# Reading a nanobody's interface with a ribbon-helix-helix protein

A methionine, long, flexible and hydrophobic, sits on a helix in the site that this nanobody (VHH) faces. The target is a ribbon-helix-helix domain-containing protein from Alphaproteobacteria, possibly just one domain of it.

Target sequence: MTYLHTSTLAPDHLHGGSPRPNPASTGRRLKRNVCVGNRRTTIVLEAYVWDCIDSMLSRENVTLDAFCNMVETARRHSSMASSARLVVLAYFRLL

Starting nanobody: EVQLVESGGGVVQPGGSLRLSCVASRISSRILGLAWYRQTPGNQRDWLATIDLLGFTNYADSVKGRFTVSRDNAKNTVYLQMNSLRPEDTALYYCRDELRGYWGQGTLVTVSS

Modelled complex:
């Protein structure tokens, strides 16, 4: 198995996928488009938070749209991004 | 397979109170967000209230101030406390897992003088 590498010793390439960002870049904000109800919206969250959300979605076998629709139904004064961040944090804290 | 089980329905006089419970039947499933709905014959299910994993809540105007949703994460259970009940609150009450869209079987609440 060929080990592909953008740097000489980064272990991120051991799982055969695209290189994962280093910890300094995990705070970079990334946007994703989601459908909430019958409208499209954009959520901007830190790369690390997206990684946590993706892990939760995989564990629960659900889509990002389903998660975001659930977050929207309980959301009051906080933004979608803030609410999603808190829910995913609570999810992993309560494991 | 997750099943939701409602309980606590019954007959009560106007002005009375009831507490409904919704429990997930499988221990491995976590309720991230749950909502209560009610249905009268010939009508769509009406949303009443939602609670998320953090305990944040939202209510329909028709029940705000009279109904309170709460949760006990240790028991994987969500409650609907219904106060100041009126004849128009007579309905079949359902809980729904808002992440997966699963419905419970319903529990009947009858408010009758």
């Amino acid at each position: 198995m060929t080990y592909l590498h953008t740097s000489t010793l980064a272990p991120d390439h051991l799982h055969g996928g695209s290189p994962r960002p280093n910890p300094a870049s995990t705070g970079r904000r990334l946007k994703r488009n989601v459908c909430v109800g019958n409208r499209r919206t954009t959520i901007v969250l830190e790369a690390y938070v997206w990684d946590c959300i993706d892990s939760m979605l995989s564990r629960e076998n659900v889509t990002l749209d389903a998660f975001c629709n659930m977050v929207e139904t309980a959301r009051r004064h906080s933004s979608m991004a803030s609410s999603a961040r808190l829910v995913v944090l609570a999810y992993f804290r309560l494991l | 397979e997750v099943q939701l089980v409602e309980s606590g329905g019954g007959v009560v006089q106007p002005g009375g109170s009831l507490r409904l419970s919704c429990v997930a039947s499988r221990i491995s499933s976590r309720i991230l967000g749950l909502a209560w709905y009610r249905q009268t014959p010939g009508n769509q299910r009406d949303w009443l209230a939602t609670i998320d994993l953090l305990g944040f809540t939202n209510y329909a105007d028709s029940v705000k101030g009279r109904f309170t949703v709460s949760r006990d994460n240790a028991k994987n259970t969500v409650y609907l406390q219904m106060n100041s009940l009126r004849p128009e609150d007579t309905a079949l009450y359902y809980c729904r897992d808002e992440l997966r869209g699963y419905w419970g079987q319903g529990t009947l609440v009858t408010v009758s003088s």

That methionine is the target's M70. Numbering runs sequentially along each chain and follows no antibody scheme. All structures and binding outcomes here are computed predictions, with no measured affinity behind them. Each round makes a change to the running best and is judged against it.

## Round 1: L32→I

Q: The binder's L32, in CDR1, rests against target residues M56, M70 and Y91. What does its isomer isoleucine do?

A: Predicted binding is improved, and the change is kept. I32 holds M70 and Y91 but leaves M56. Branching nearer the backbone may suit this hydrophobic spot, though the contacts alone do not explain the gain.

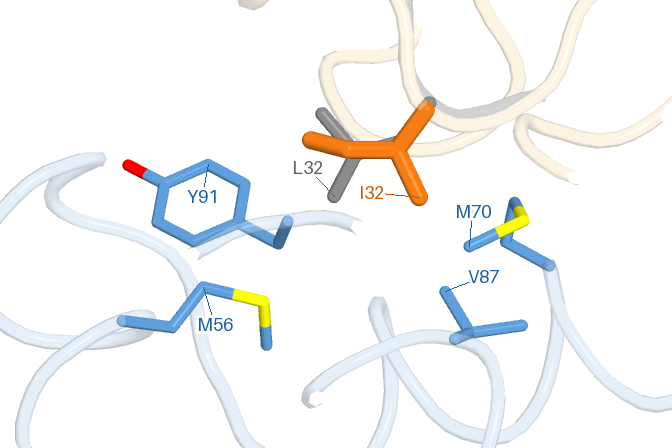
L32→I beside target M56, M70, V87 and Y91, with the old side chain gray, the new one orange and target residues blue. In every panel, a dashed line is a polar contact in that particular model; a bond that most other predictions lack is treated as absent in the text.

## Round 2: G55→V

Q: The binder's G55, in CDR2, has no lasting contact with the target. How does valine fare?

A: The design is predicted to bind worse. V55 finds no partner either, and the binder's L53 loses target L94. The loop may need a backbone shape that glycine adopts more easily.

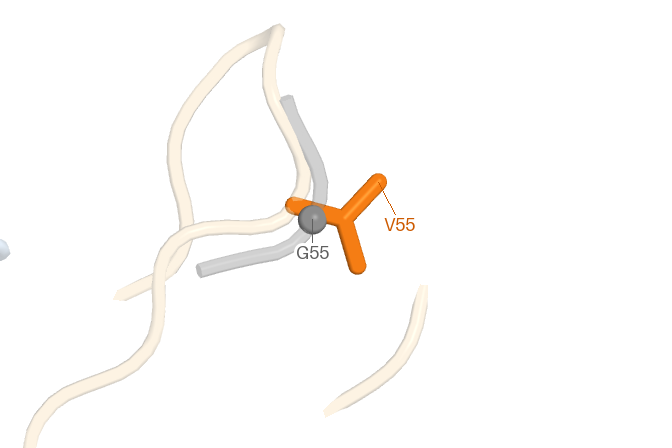
G55→V, with no target residue near enough to draw.

## Round 3: D52→L

Q: The binder's D52, in CDR2, lies against target A74. What follows from replacing it with leucine?

A: This version is predicted to bind better and becomes the running best. L52 keeps A74 and also reaches M70. These nonpolar neighbors probably suit a hydrocarbon side chain more than a carboxylate, which is costly to shield from water.

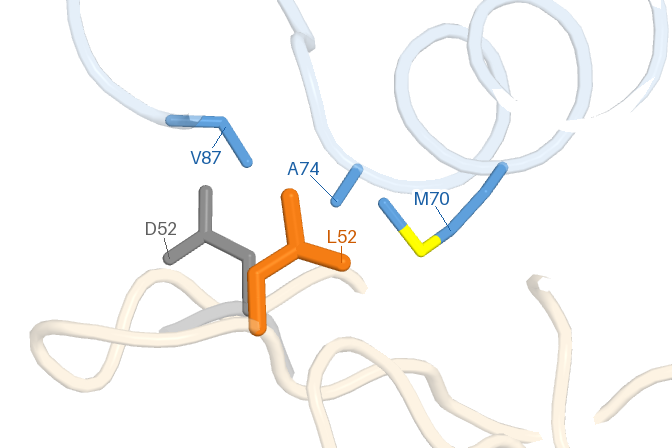
D52→L with target M70, A74 and V87.

## Round 4: L99→I

Q: In CDR3, the binder's L99 nestles among target V62, F67 and M70. How does isoleucine compare?

A: Predicted binding is reduced, so leucine stays. I99 meets the same residues and adds A66, while the binder's R30 stops leaning on target L94. The extra contact evidently does not ensure a better fit, and the branch position may matter more.

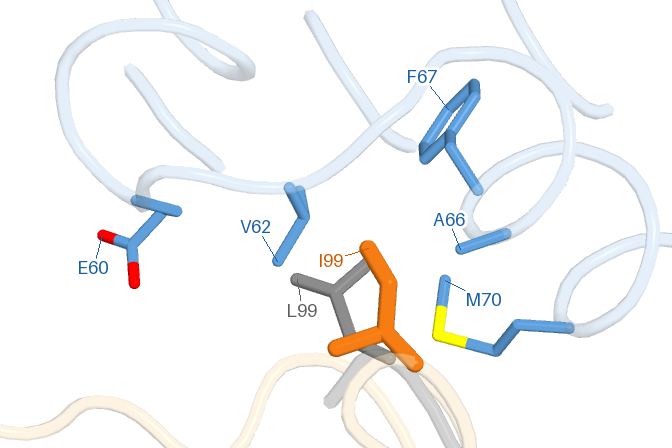
L99→I among target E60, V62, A66, F67 and M70.

## Round 5: L54→D

Q: In the running best, CDR2 residue L54 touches target A90. What happens with aspartate there?

A: Predicted binding is improved, and D54 carries forward. It forms a salt bridge with target R75 and lies against L86 and V87. The binder's F56 now meets A74 and R75, while its T50 loses T73 and A74. Pairing opposite charges is the likely benefit.

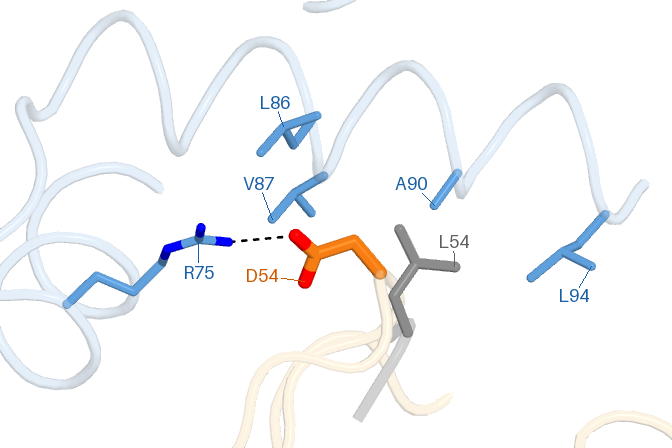
L54→D near target R75, L86, V87, A90 and L94.

## Round 6: G33→E

Q: The binder's G33, in CDR1, only grazes target M70. What is the effect of glutamate?

A: The design is predicted to bind far worse. E33 presses against M70, while the binder's L52 loses that residue and D54 loses L86. The new side chain probably crowds its neighbors and sets a charge against a hydrophobic surface.

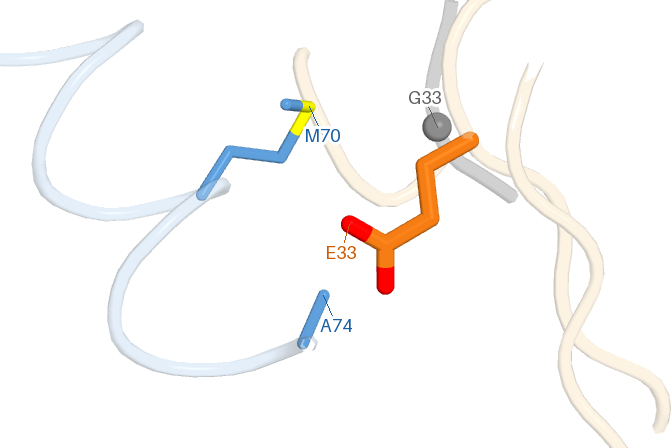
G33→E next to target M70 and A74.

## Round 7: D54→Y

Q: The binder's D54 pairs with target R75 and touches L86 and V87. How does tyrosine perform?

A: Predicted binding is reduced. Y54 retains L86 and V87, but the salt bridge is gone. With both leucine and tyrosine trailing aspartate, the negative charge looks more valuable here than nonpolar surface.

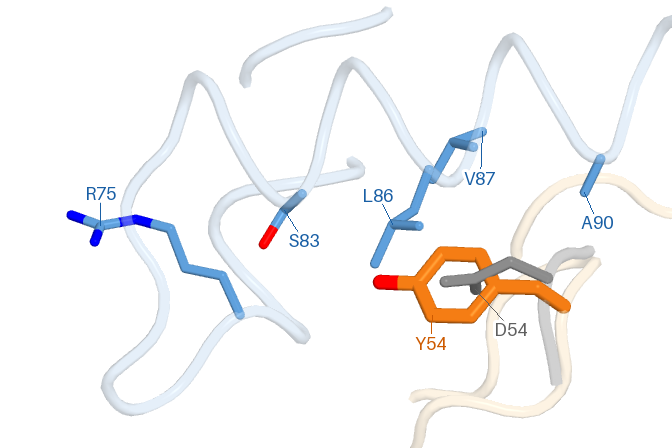
D54→Y with target R75, S83, L86, V87 and A90.

## Round 8: S28→Y

Q: The binder's S28, in CDR1, just brushes target E60. What does a large aromatic residue do there?

A: Predicted binding is essentially unchanged, and serine stays. Y28 makes no persistent contact with the target, so its ring probably lies outside the interface.

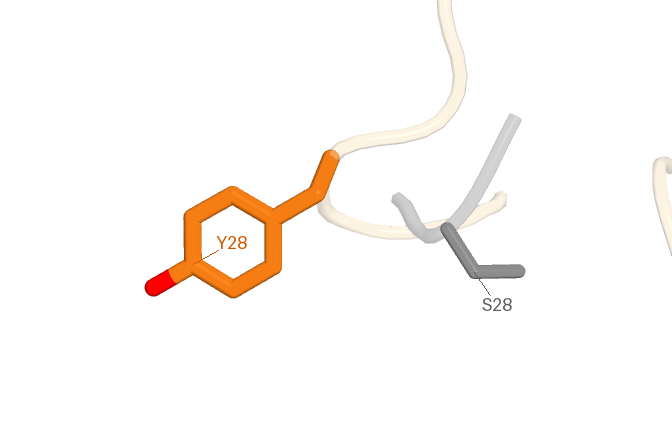
S28→Y, with the old binder overlaid on the new pose and no target residue close enough to show.

## Round 9: L99→W

Q: The binder's L99 now sits among target V62, A66, F67 and M70. What comes of tryptophan in its place?

A: Predicted binding is sharply reduced. W99 touches E60, V62 and M70 but loses A66 and F67, and the binder's R100 loses V62. The indole seems too bulky to settle where leucine does. Together with the isoleucine result, this suggests that both size and shape matter.

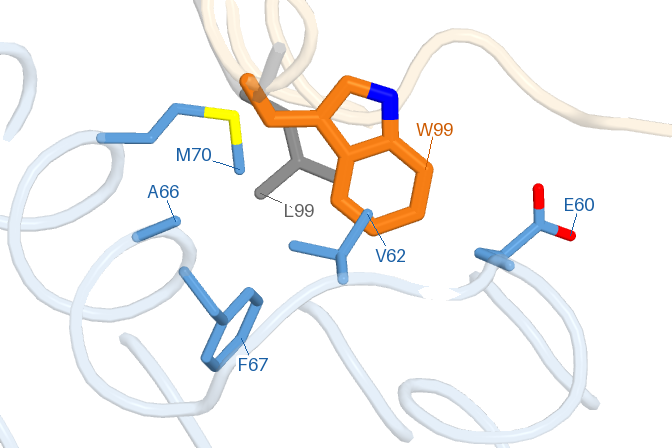
L99→W among target E60, V62, A66, F67 and M70.

## Round 10: L53→F

Q: In CDR2, the binder's L53 lies against target A90, Y91 and L94. How does phenylalanine fare?

A: It is predicted to bind much worse. F53 has the same partners, but the binder's R30 no longer rests on L94. A rigid ring may take up more room than this patch allows, even though it is just as hydrophobic.

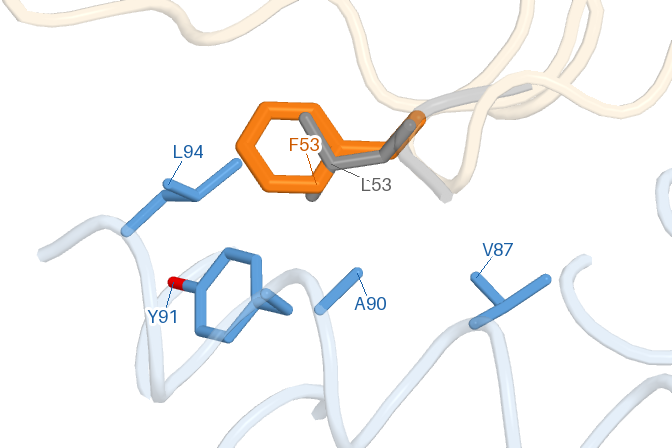
L53→F beside target V87, A90, Y91 and L94.

## Round 11: L52→D

Q: The binder's L52 now contacts target M70, A74, R75 and V87. What does restoring aspartate do, with D54 present?

A: Predicted binding is reduced. D52 keeps A74 and V87, loses M70 and R75, and forms no salt bridge. As in round 3, leucine comes with M70 contact, which supports a preference for nonpolar packing here.

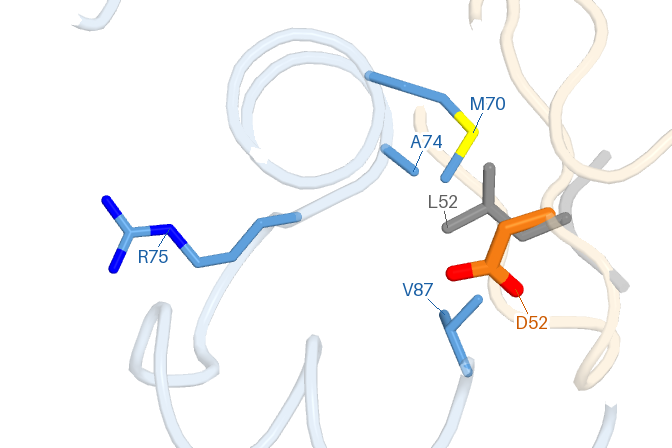
L52→D with target M70, A74, R75 and V87.

## Round 12: L53→V

Q: What if the binder's L53, against target A90, Y91 and L94, is shortened to valine?

A: Predicted binding stays about level, and leucine is retained. V53 holds A90 and Y91 and trades L94 for V87. The position appears to accept a smaller aliphatic residue much more readily than a ring.

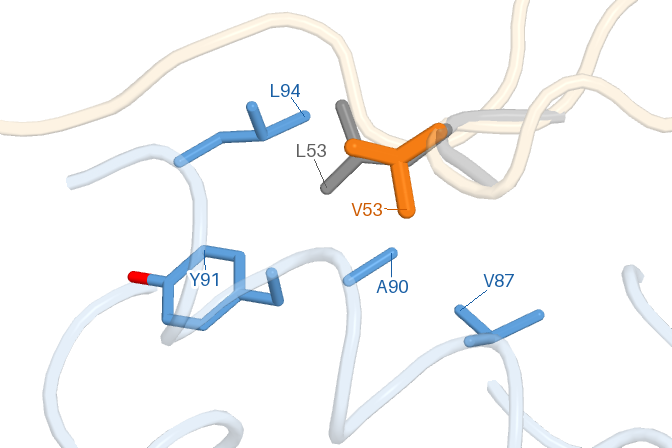
L53→V beside target V87, A90, Y91 and L94.

## Round 13: R100→N

Q: The binder's R100, in CDR3, makes a salt bridge with target E60, hydrogen-bonds to its backbone and touches V62. What happens with asparagine?

A: A large reduction in predicted binding follows. N100 only skims E60 and V62, and the binder's L99 loses A66. Short and neutral, asparagine lacks both the reach and the charge that probably anchor this loop.

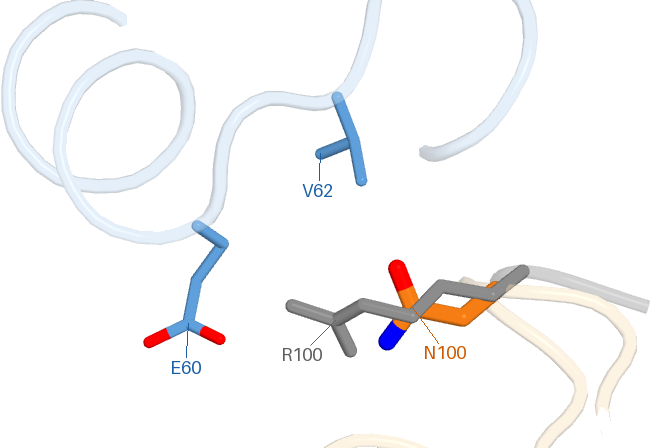
R100→N near target E60 and V62.

## Round 14: S29→N

Q: The binder's S29, in CDR1, has only marginal contact with target E60. How does asparagine compare?

A: Predicted binding is more or less unchanged, so the running best stands. N29 finds no stable target partner, suggesting that neither small polar residue contributes much here.

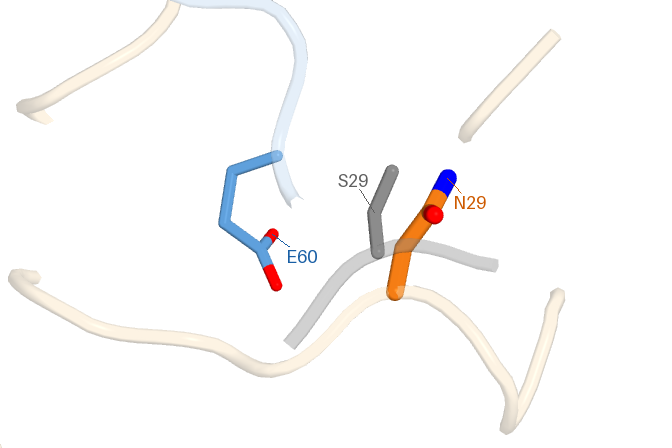
S29→N near target E60.

## Round 15: L53→Y

Q: The binder's L53 still meets target A90, Y91 and L94. What does tyrosine, a ring bearing a hydroxyl, do there?

A: The design is predicted to bind far worse. Y53 keeps those partners, but the binder's R30 loses both its packing and its backbone hydrogen bond with L94, and I32 loses target E60. Both aromatic replacements disturb R30, which points to bulk crowding the neighboring CDR1.

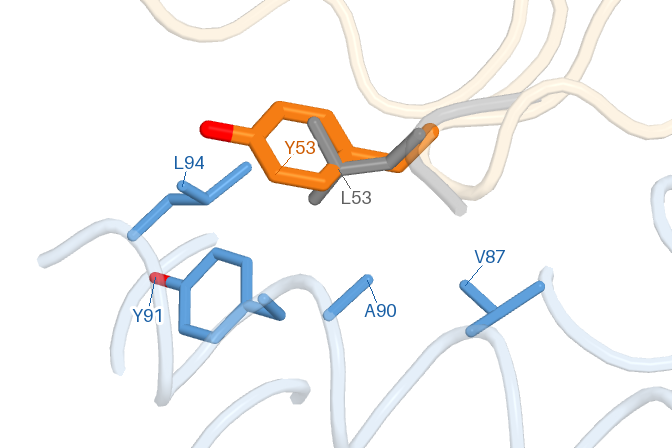
L53→Y beside target V87, A90, Y91 and L94.

## Round 16: S28→G

Q: The binder's S28 lies at the fringe of target E60. What follows from removing its side chain?

A: Predicted binding holds roughly steady, and the change is not adopted. G28 has no regular target contact. Since glycine, serine and tyrosine fare alike, side-chain size seems to matter little at this position.

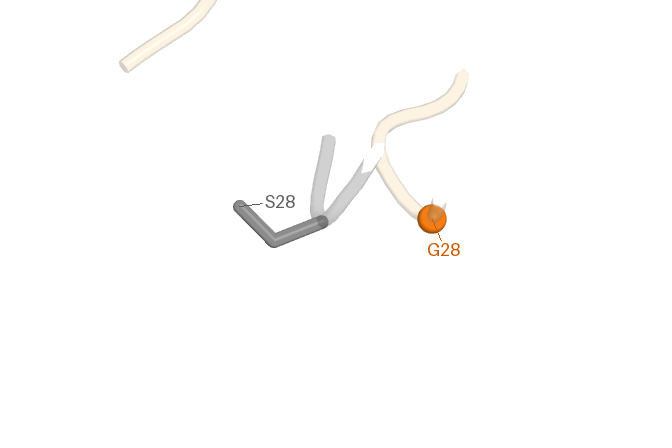
S28→G, with no target residue within drawing range.

## Round 17: L52→W

Q: The binder's L52 sits amid target M70, A74, R75 and V87. What is the effect of tryptophan?

A: Predicted binding is greatly reduced. W52 reaches the same residues, but the binder's D54 loses L86 and V87, and I32 loses E60. The large ring probably pushes nearby binder residues off the target. Alongside the aspartate results, this argues for a medium-sized hydrophobic residue.

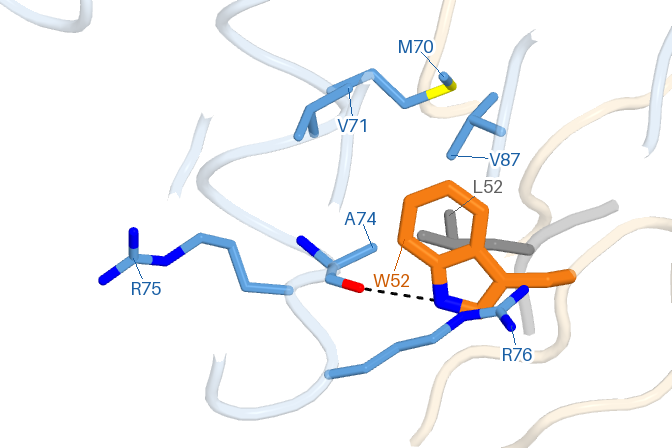
L52→W among target M70, V71, A74, R75, R76 and V87.

## Round 18: R30→H

Q: The binder's R30, in CDR1, hydrogen-bonds to the backbone of target Y91 and L94 and lies along Y91, L94 and L95. How does histidine fare?

A: The design is predicted to bind about as well, and arginine stays. H30 gives up Y91 and L95 but keeps both the packing and the hydrogen bond at L94. That may be the useful part of the interaction.

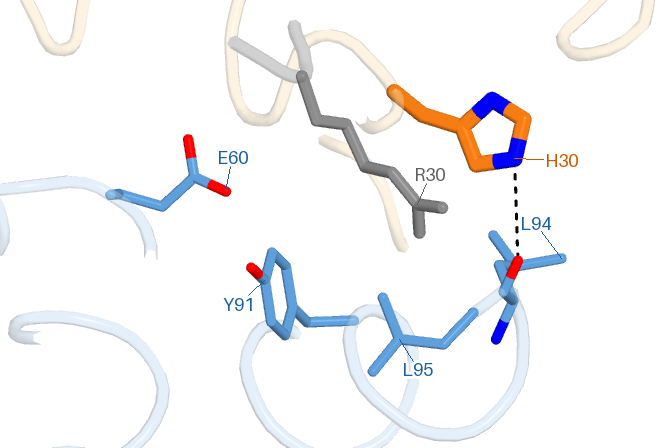
R30→H with target E60, Y91, L94 and L95.

## The design with L32→I/D52→L/L54→D

The overall best carries L32→I/D52→L/L54→D. It is predicted to bind far better than the starting nanobody, and its interface is modelled with confidence.

Final nanobody: EVQLVESGGGVVQPGGSLRLSCVASRISSRIIGLAWYRQTPGNQRDWLATILLDGFTNYADSVKGRFTVSRDNAKNTVYLQMNSLRPEDTALYYCRDELRGYWGQGTLVTVSS

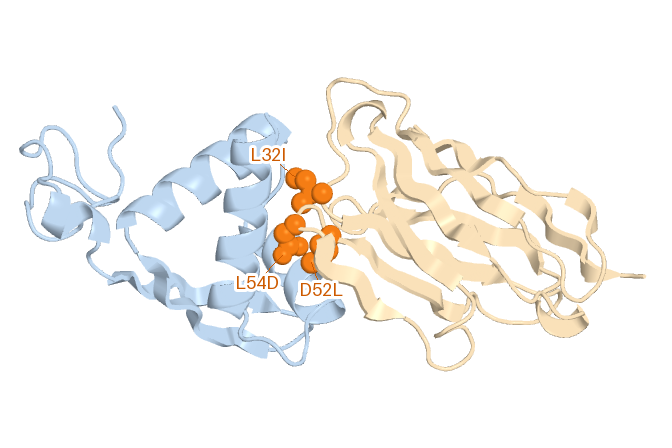
The whole final complex, with the target pale blue, the binder pale orange and side chains that differ from the start as orange spheres.

## What this target wants from a binder

The predictions favor aliphatic side chains of moderate size across the hydrophobic surface around target M70. On the binder, that means isoleucine at 32 against M70 and Y91, leucine at 52 against M70, A74 and V87, and leucine at 99 among V62, A66, F67 and M70. Position 53 takes leucine or valine against A90 and Y91.

They also favor complementary charges flanking that surface, with the binder's D54 facing target R75 and its R100 facing E60. Binder position 30 can reach the backbone of target L94 with arginine or histidine, while 28 and 29 tolerate the changes tried.

The predictions disfavor tryptophan at binder positions 52 and 99, phenylalanine or tyrosine at 53, and isoleucine at 99. They also count against acidic residues at 33 or 52, valine in place of G55, and giving up either salt bridge.